Target, 6-carboxy-5,6,7,8-tetrahydropterin synthase from Acidobacteriota: MKAYLTRRYRFSASHRLHCAGMSAEENRAVYGKCNNPHGHGHNYFVEVTVAGQVDAKTGMVCNLADLDAFVNEKIVKRFDFENLNTLPEFAARVPTTENLCVEIYEILQREFHHAEIEKVRMEETMLNAFEYAGGREPRH

Starting binder, a nanobody: QLQLVESGGGLVQAGGSMRLSCAASGTSNIDGYGWHRQAPGKQRELVAKIRDGVPQYDDSVKGRFTISRDNTKNTVYLQMNSLKVEDTAVYYCLAILGGKDGKMYWGQGTQVTVSS

Predicted structure:
């Protein structure tokens, strides 16, 4: 029986949302307050949902310590206390919460092999959440 | 509004010690502090952070650098011992305000130069 497990993590990062291919007026219209040239920071909450068979001996979808160690080392350590605009992942992409959410999902999909990555959900403020489930090939 | 002012940088010989300070003004609701550095021609890197009383360090400085905070002065410190030429960089303080709408603020930076 396939089941789902969600774990929650936290990190804090700063960013400015700015696209060099747009005018100053276009940037202000598209990004609003987030286009502030001095930047600003957020406390992000990240929910990682994994899927798998419940192991008959352990009763778990995956070892929680393995998931937590991976996320803390590969996600939280990478982005926490950082200015996202200075990171290589955002050299050619605007560091929106949507793009950050996609990047986190892709890191997990590429490198975490103990369970299937179902989705990543991020909360930037208490009014905004972003979710990415990626593409999985249809099963027969 | 929060302002951060770094101090304590300068020139030091390799093997020496230096303490950086970063004073925060404008609020008392600071959840955590950190230090980044940027060496010439390199990207900024997180050196140390402290949140919830728990310090964490980049591997390159573990055992040599100590981050601490003084809540009565709203000040964070970076004690740097056994300095190497590779530690030469501009050091930037950062602070994170508490709460759900927490904000992150950066200082202007202070130069540290380690001579051989």

The site combines target strands carrying R10, S12, N43 and F45 with loops around F81 and M126. At the start, binder residues L46, K49, R51, L94, I96 and M104 surround the ring of target F81, while K49 and R51 form salt bridges with target D80. Residues are numbered sequentially along each chain, without an antibody scheme.

All structures and binding effects here are computed rather than measured, so they may be mistaken. Each design makes one mutation in the template, the best binder so far.

Q: How does I96->S, in CDR3, affect the starting binder?

A: Predicted binding is stronger. The isoleucine rests against target S12 and F81. Serine keeps the F81 contact and hydrogen-bonds to target S12 and N43, which suggests that a small hydroxyl suits this polar spot. Elsewhere, the framework gains contacts with target E82 and N83, and binder K49 loses its salt bridge. S96 joins the template.

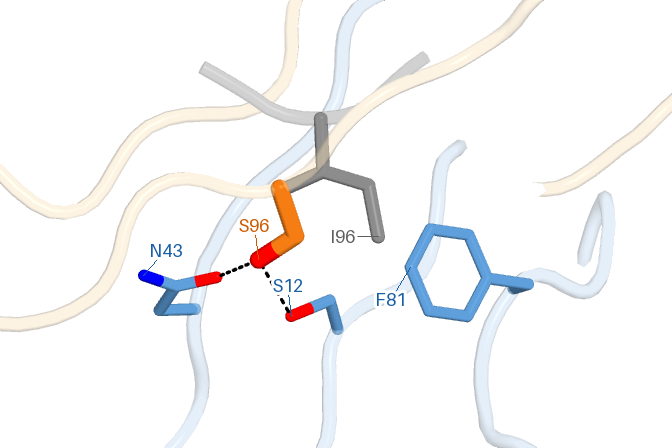
I96->S, with the old side chain in gray, the new one in orange, and target S12, N43 and F81 in blue. Each close-up shows one of several predicted models, with close polar atoms joined by dashes; the text follows the consensus of the predictions, so the two can differ.

Q: What does M104->H do, further along CDR3?

A: It is strongly disfavored by the calculation. Methionine lies across target S12, A13, G41, H42 and F81. The histidine design cannot be placed reliably, so its contacts are unknown, but a rigid, polar ring may fit poorly where a flexible, nonpolar chain lay.

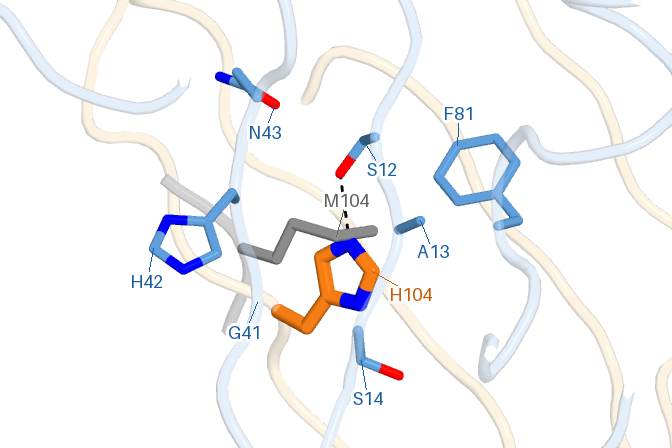
M104->H beside target S12, A13, G41, H42 and F81.

Q: What happens when G32->V adds a side chain in CDR1?

A: This design is expected to be a weaker binder. Valine presses against target F81, which glycine only grazes, but binder R51 loses its contact with that ring and its hydrogen bond to target S12. Crowding of R51 may outweigh the gains, which include a restored salt bridge from binder K49.

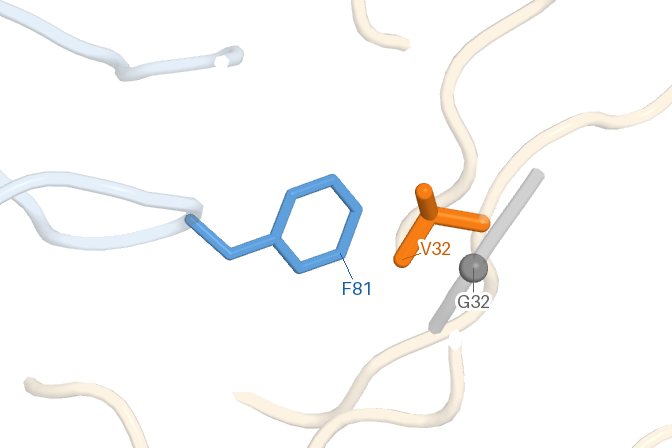
G32->V beside target F81.

Q: Does removing a hydroxyl with Y33->F matter?

A: The mutation is predicted to be neutral. Either ring only brushes target F81, and the hydroxyl has no bond across the interface to lose.

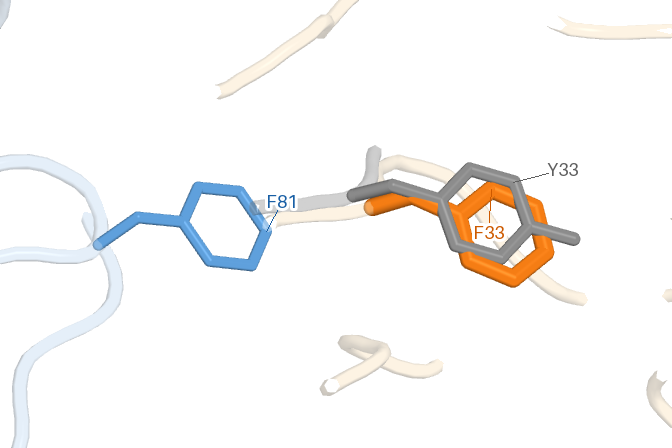
Y33->F beside target F81.

Q: What about Y33->K, which trades the ring for a charge?

A: Predicted binding is about the same. Lysine, like tyrosine, makes only glancing contact with target F81. A few contacts shift elsewhere, including loss of the bond from binder S96 to target S12, with little net effect.

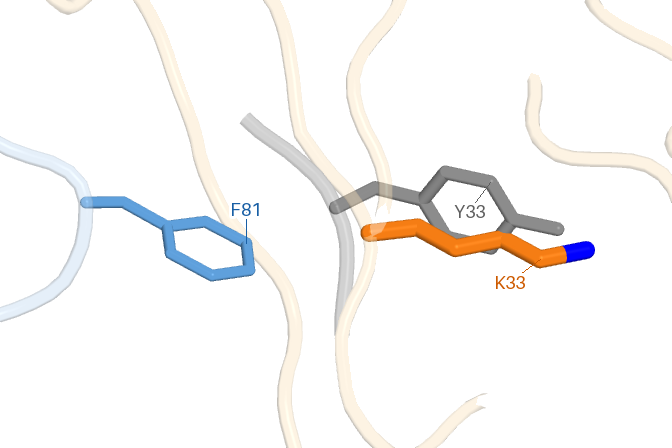
Y33->K beside target F81.

Q: How does Q56->Y fare in CDR2?

A: The calculation neither favors nor disfavors it. Both side chains lean on target K77. CDR3 gains contacts with target G41 and M126 while the framework loses those with target N83, and these shifts may cancel.

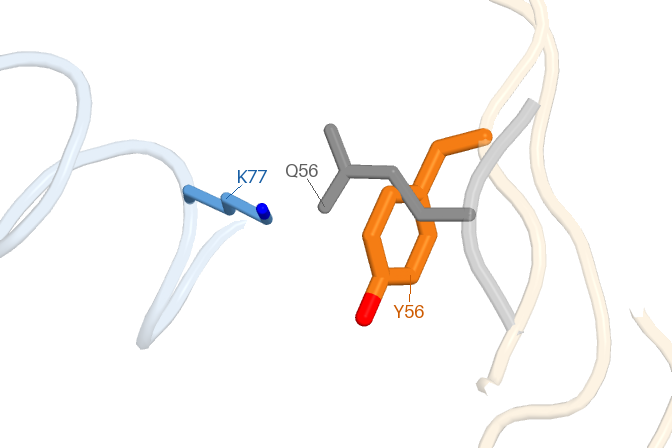
Q56->Y beside target K77.

Q: What follows from G99->Q in CDR3?

A: Predicted binding hardly changes. Glycine skims target R10, and glutamine does no more than skim target R10 and F45. A backbone hydrogen bond from binder L97 to target N43 is lost at no evident cost.

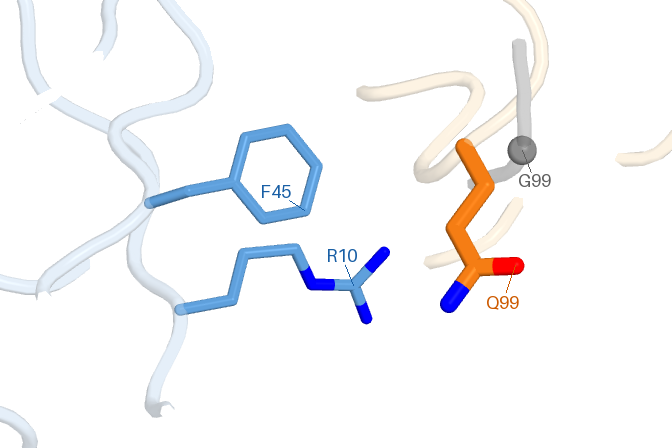
G99->Q beside target R10 and F45.

Q: How does an aromatic ring at position 32, G32->Y, compare with the template?

A: The design is expected to be a much weaker binder. No dependable model of the complex emerges. Glycine sits at the edge of target F81, and the valine result suggests there is too little room here for a ring.

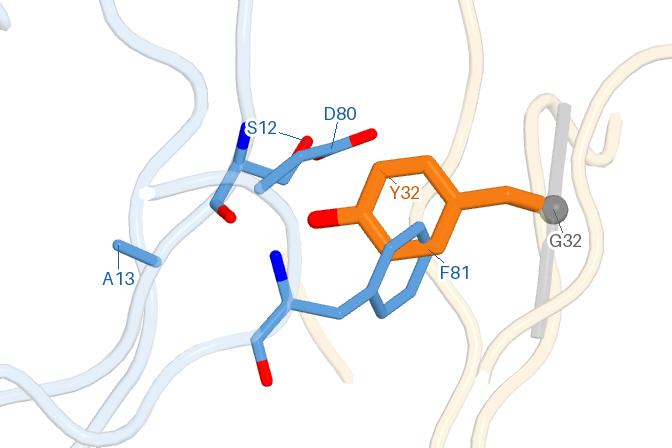
G32->Y laid onto the template's pose, with target S12, A13, D80 and F81.

Q: What is the effect of trimming a CDR2 lysine with K49->A?

A: The mutation is predicted to be beneficial. Lysine hydrogen-bonds to the backbone of target K77 and D80 and touches target F81, whereas alanine keeps only the F81 contact. Binder Q56 now leaves target K77 to bond with the D80 backbone, and binder W106 meets target S14. A methyl group may cover F81 without the cost of partly burying a charge. A49 is carried forward.

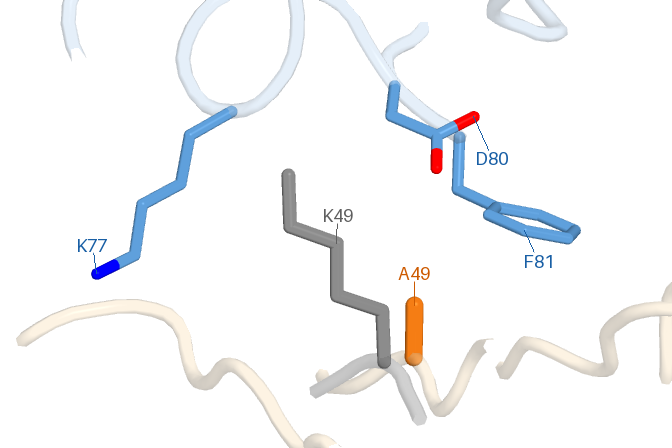
K49->A beside target K77, D80 and F81.

Q: What does a proline do in CDR3, through K100->P?

A: The design is expected to bind about as well as the template. The lysine's faint contact with target F45 gives way to proline resting on target M126, apparently an even exchange.

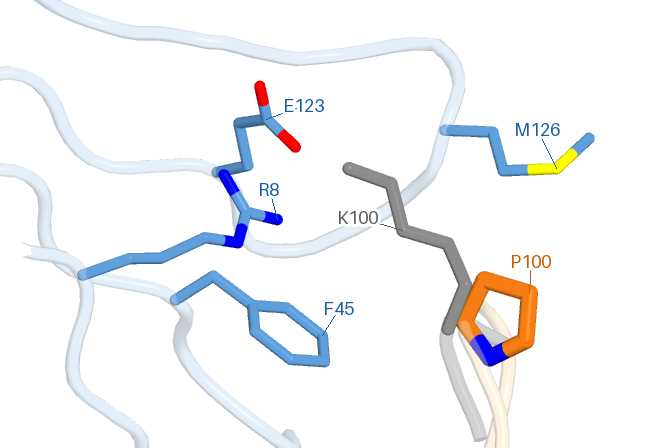
K100->P beside target R8, F45, E123 and M126.

Q: How does Y33->F behave now that the template carries A49?

A: It is again predicted to be neutral. Both rings stay at the fringe of target F81, and a new hydrogen bond from binder D101 to the target M126 backbone makes little difference.

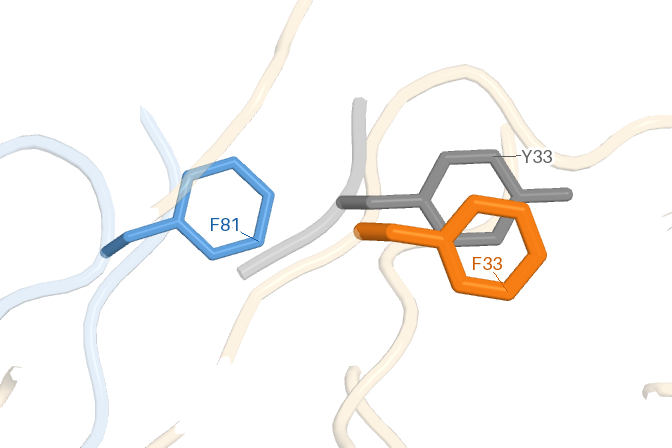
Y33->F next to target F81.

Q: And Y33->K on this same template?

A: Predicted binding is far weaker. Tyrosine has only marginal contact with target F81, and the lysine design yields no trustworthy complex, so the contacts do not explain the drop. The same mutation is neutral alongside binder K49, a reminder that tolerance on one template need not transfer to another.

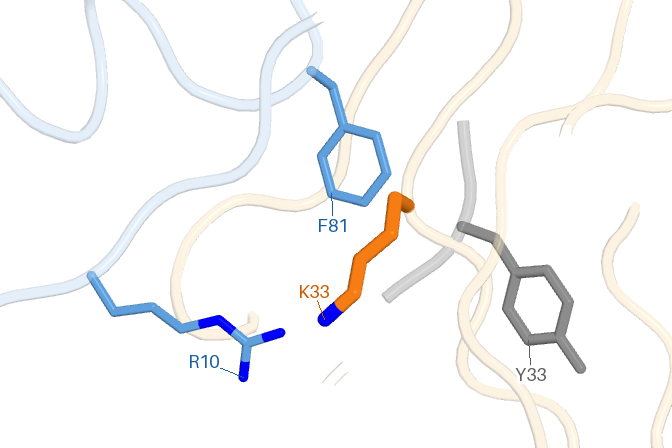
Y33->K laid onto the template's pose, with target R10 and F81.

Q: What comes of shortening an amide with Q56->N?

A: The calculation shows no clear preference. Glutamine hydrogen-bonds to the backbone of target D80, while asparagine bonds to the backbone of target K77 and nestles against that residue. One bond seems to stand in for the other.

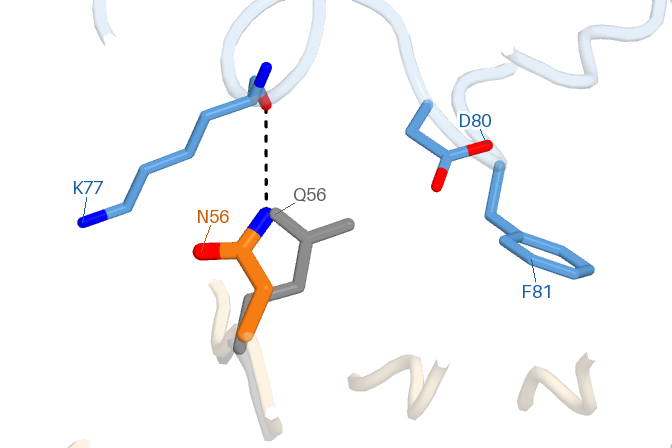
Q56->N beside target K77, D80 and F81.

Q: How does D101->Y fare in CDR3?

A: Predicted binding stays level. Aspartate scarcely reaches target M126, whereas tyrosine lies against target T125 and M126. This added packing is apparently too little to matter.

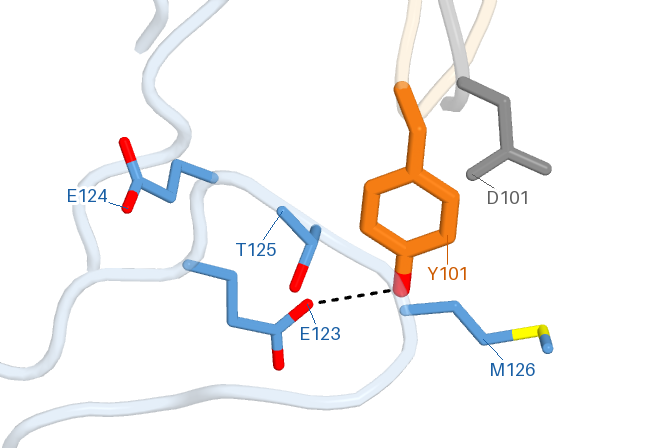
D101->Y beside target E123, E124, T125 and M126.

Q: What about tyrosine one position earlier, K100->Y?

A: This too is predicted to be neutral. Where lysine grazes target F45, tyrosine hydrogen-bonds to target R8 and E123 and covers F45, T125 and M126. The contacts alone do not explain why these additions bring no gain.

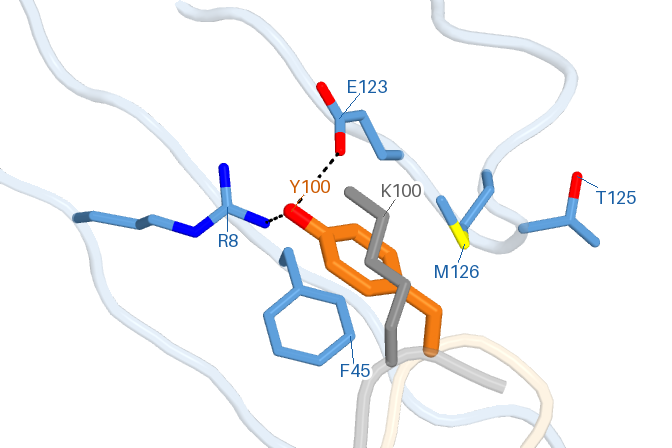
K100->Y beside target R8, F45, E123, T125 and M126.

Q: And tyrosine in place of the nearby glycine, G102->Y?

A: This design is expected to be a stronger binder. Glycine only brushes target N43. Tyrosine makes a backbone-to-backbone hydrogen bond with it, lies over target F45 and E123 through M126, and hydrogen-bonds to E123. The backbone of binder D101 also bonds to target N43. Combining ring packing with backbone pairing may be what sets this position apart from its neighbors. Y102 enters the template.

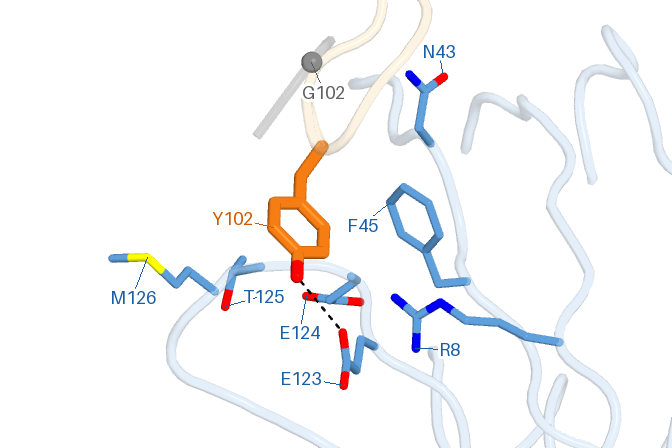
G102->Y beside target N43, F45 and E123 through M126.

Q: What does an acidic side chain do in CDR1, with G32->D?

A: It is predicted to be deleterious. Unlike glycine, aspartate forms a salt bridge with target R10 and sits against target F81. As with valine, however, binder R51 loses its hold on target S12 and F81. Binder L97 also loses a backbone bond to target R10. Crowding again seems to cost more than the new contacts return.

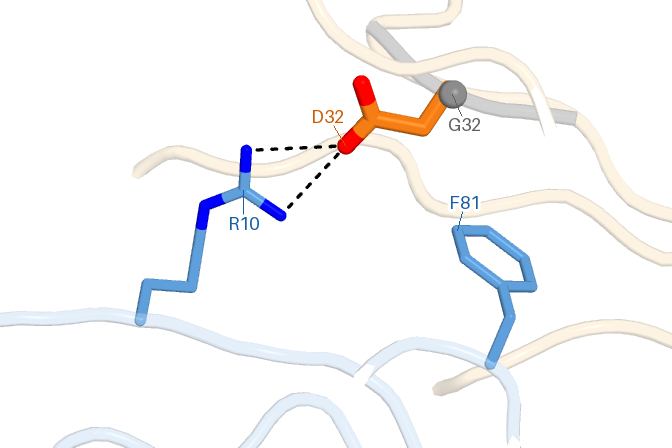
G32->D beside target R10 and F81.

The best design carries I96->S, K49->A and G102->Y. It is expected to be a much stronger binder than the start, although its interface is modelled with only moderate confidence.

Its sequence: QLQLVESGGGLVQAGGSMRLSCAASGTSNIDGYGWHRQAPGKQRELVAAIRDGVPQYDDSVKGRFTISRDNTKNTVYLQMNSLKVEDTAVYYCLASLGGKDYKMYWGQGTQVTVSS

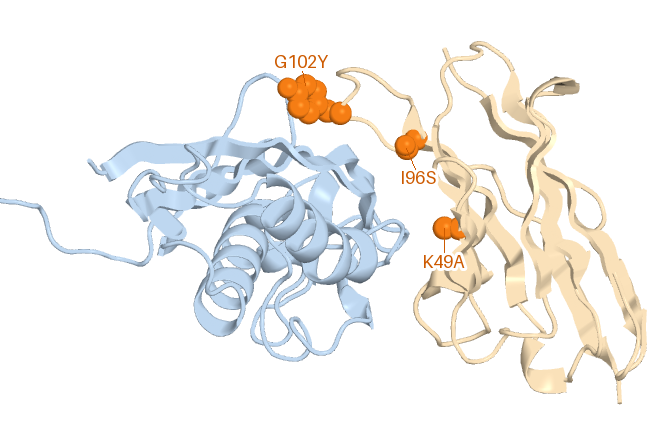
The whole final complex, with the target in pale blue, the binder in pale orange, and side chains that differ from the start as orange spheres.

The predictions favor a binder that surrounds target F81 with nonpolar side chains: L46, A49, L94 and a flexible M104. Polar contacts frame this core, with binder R51 reaching target D80 and S12, D31 pairing with target R10, and H36 bonding to the target F81 backbone. Serine is preferred to isoleucine at binder position 96, although its hydrogen bonds are not evident in the final model. At the second patch, the predictions favor tyrosine at binder position 102, with its backbone paired to target N43 and its ring over target F45 and E123 through M126.

The mutations tried at binder positions 56, 99, 100 and 101 make little predicted difference, even when they add contacts. The calculation favors keeping glycine at 32, where every side chain tried fares worse, and an aromatic ring at 33. It argues against histidine at 104, lysine at 49, and lysine at 33 once A49 is in place.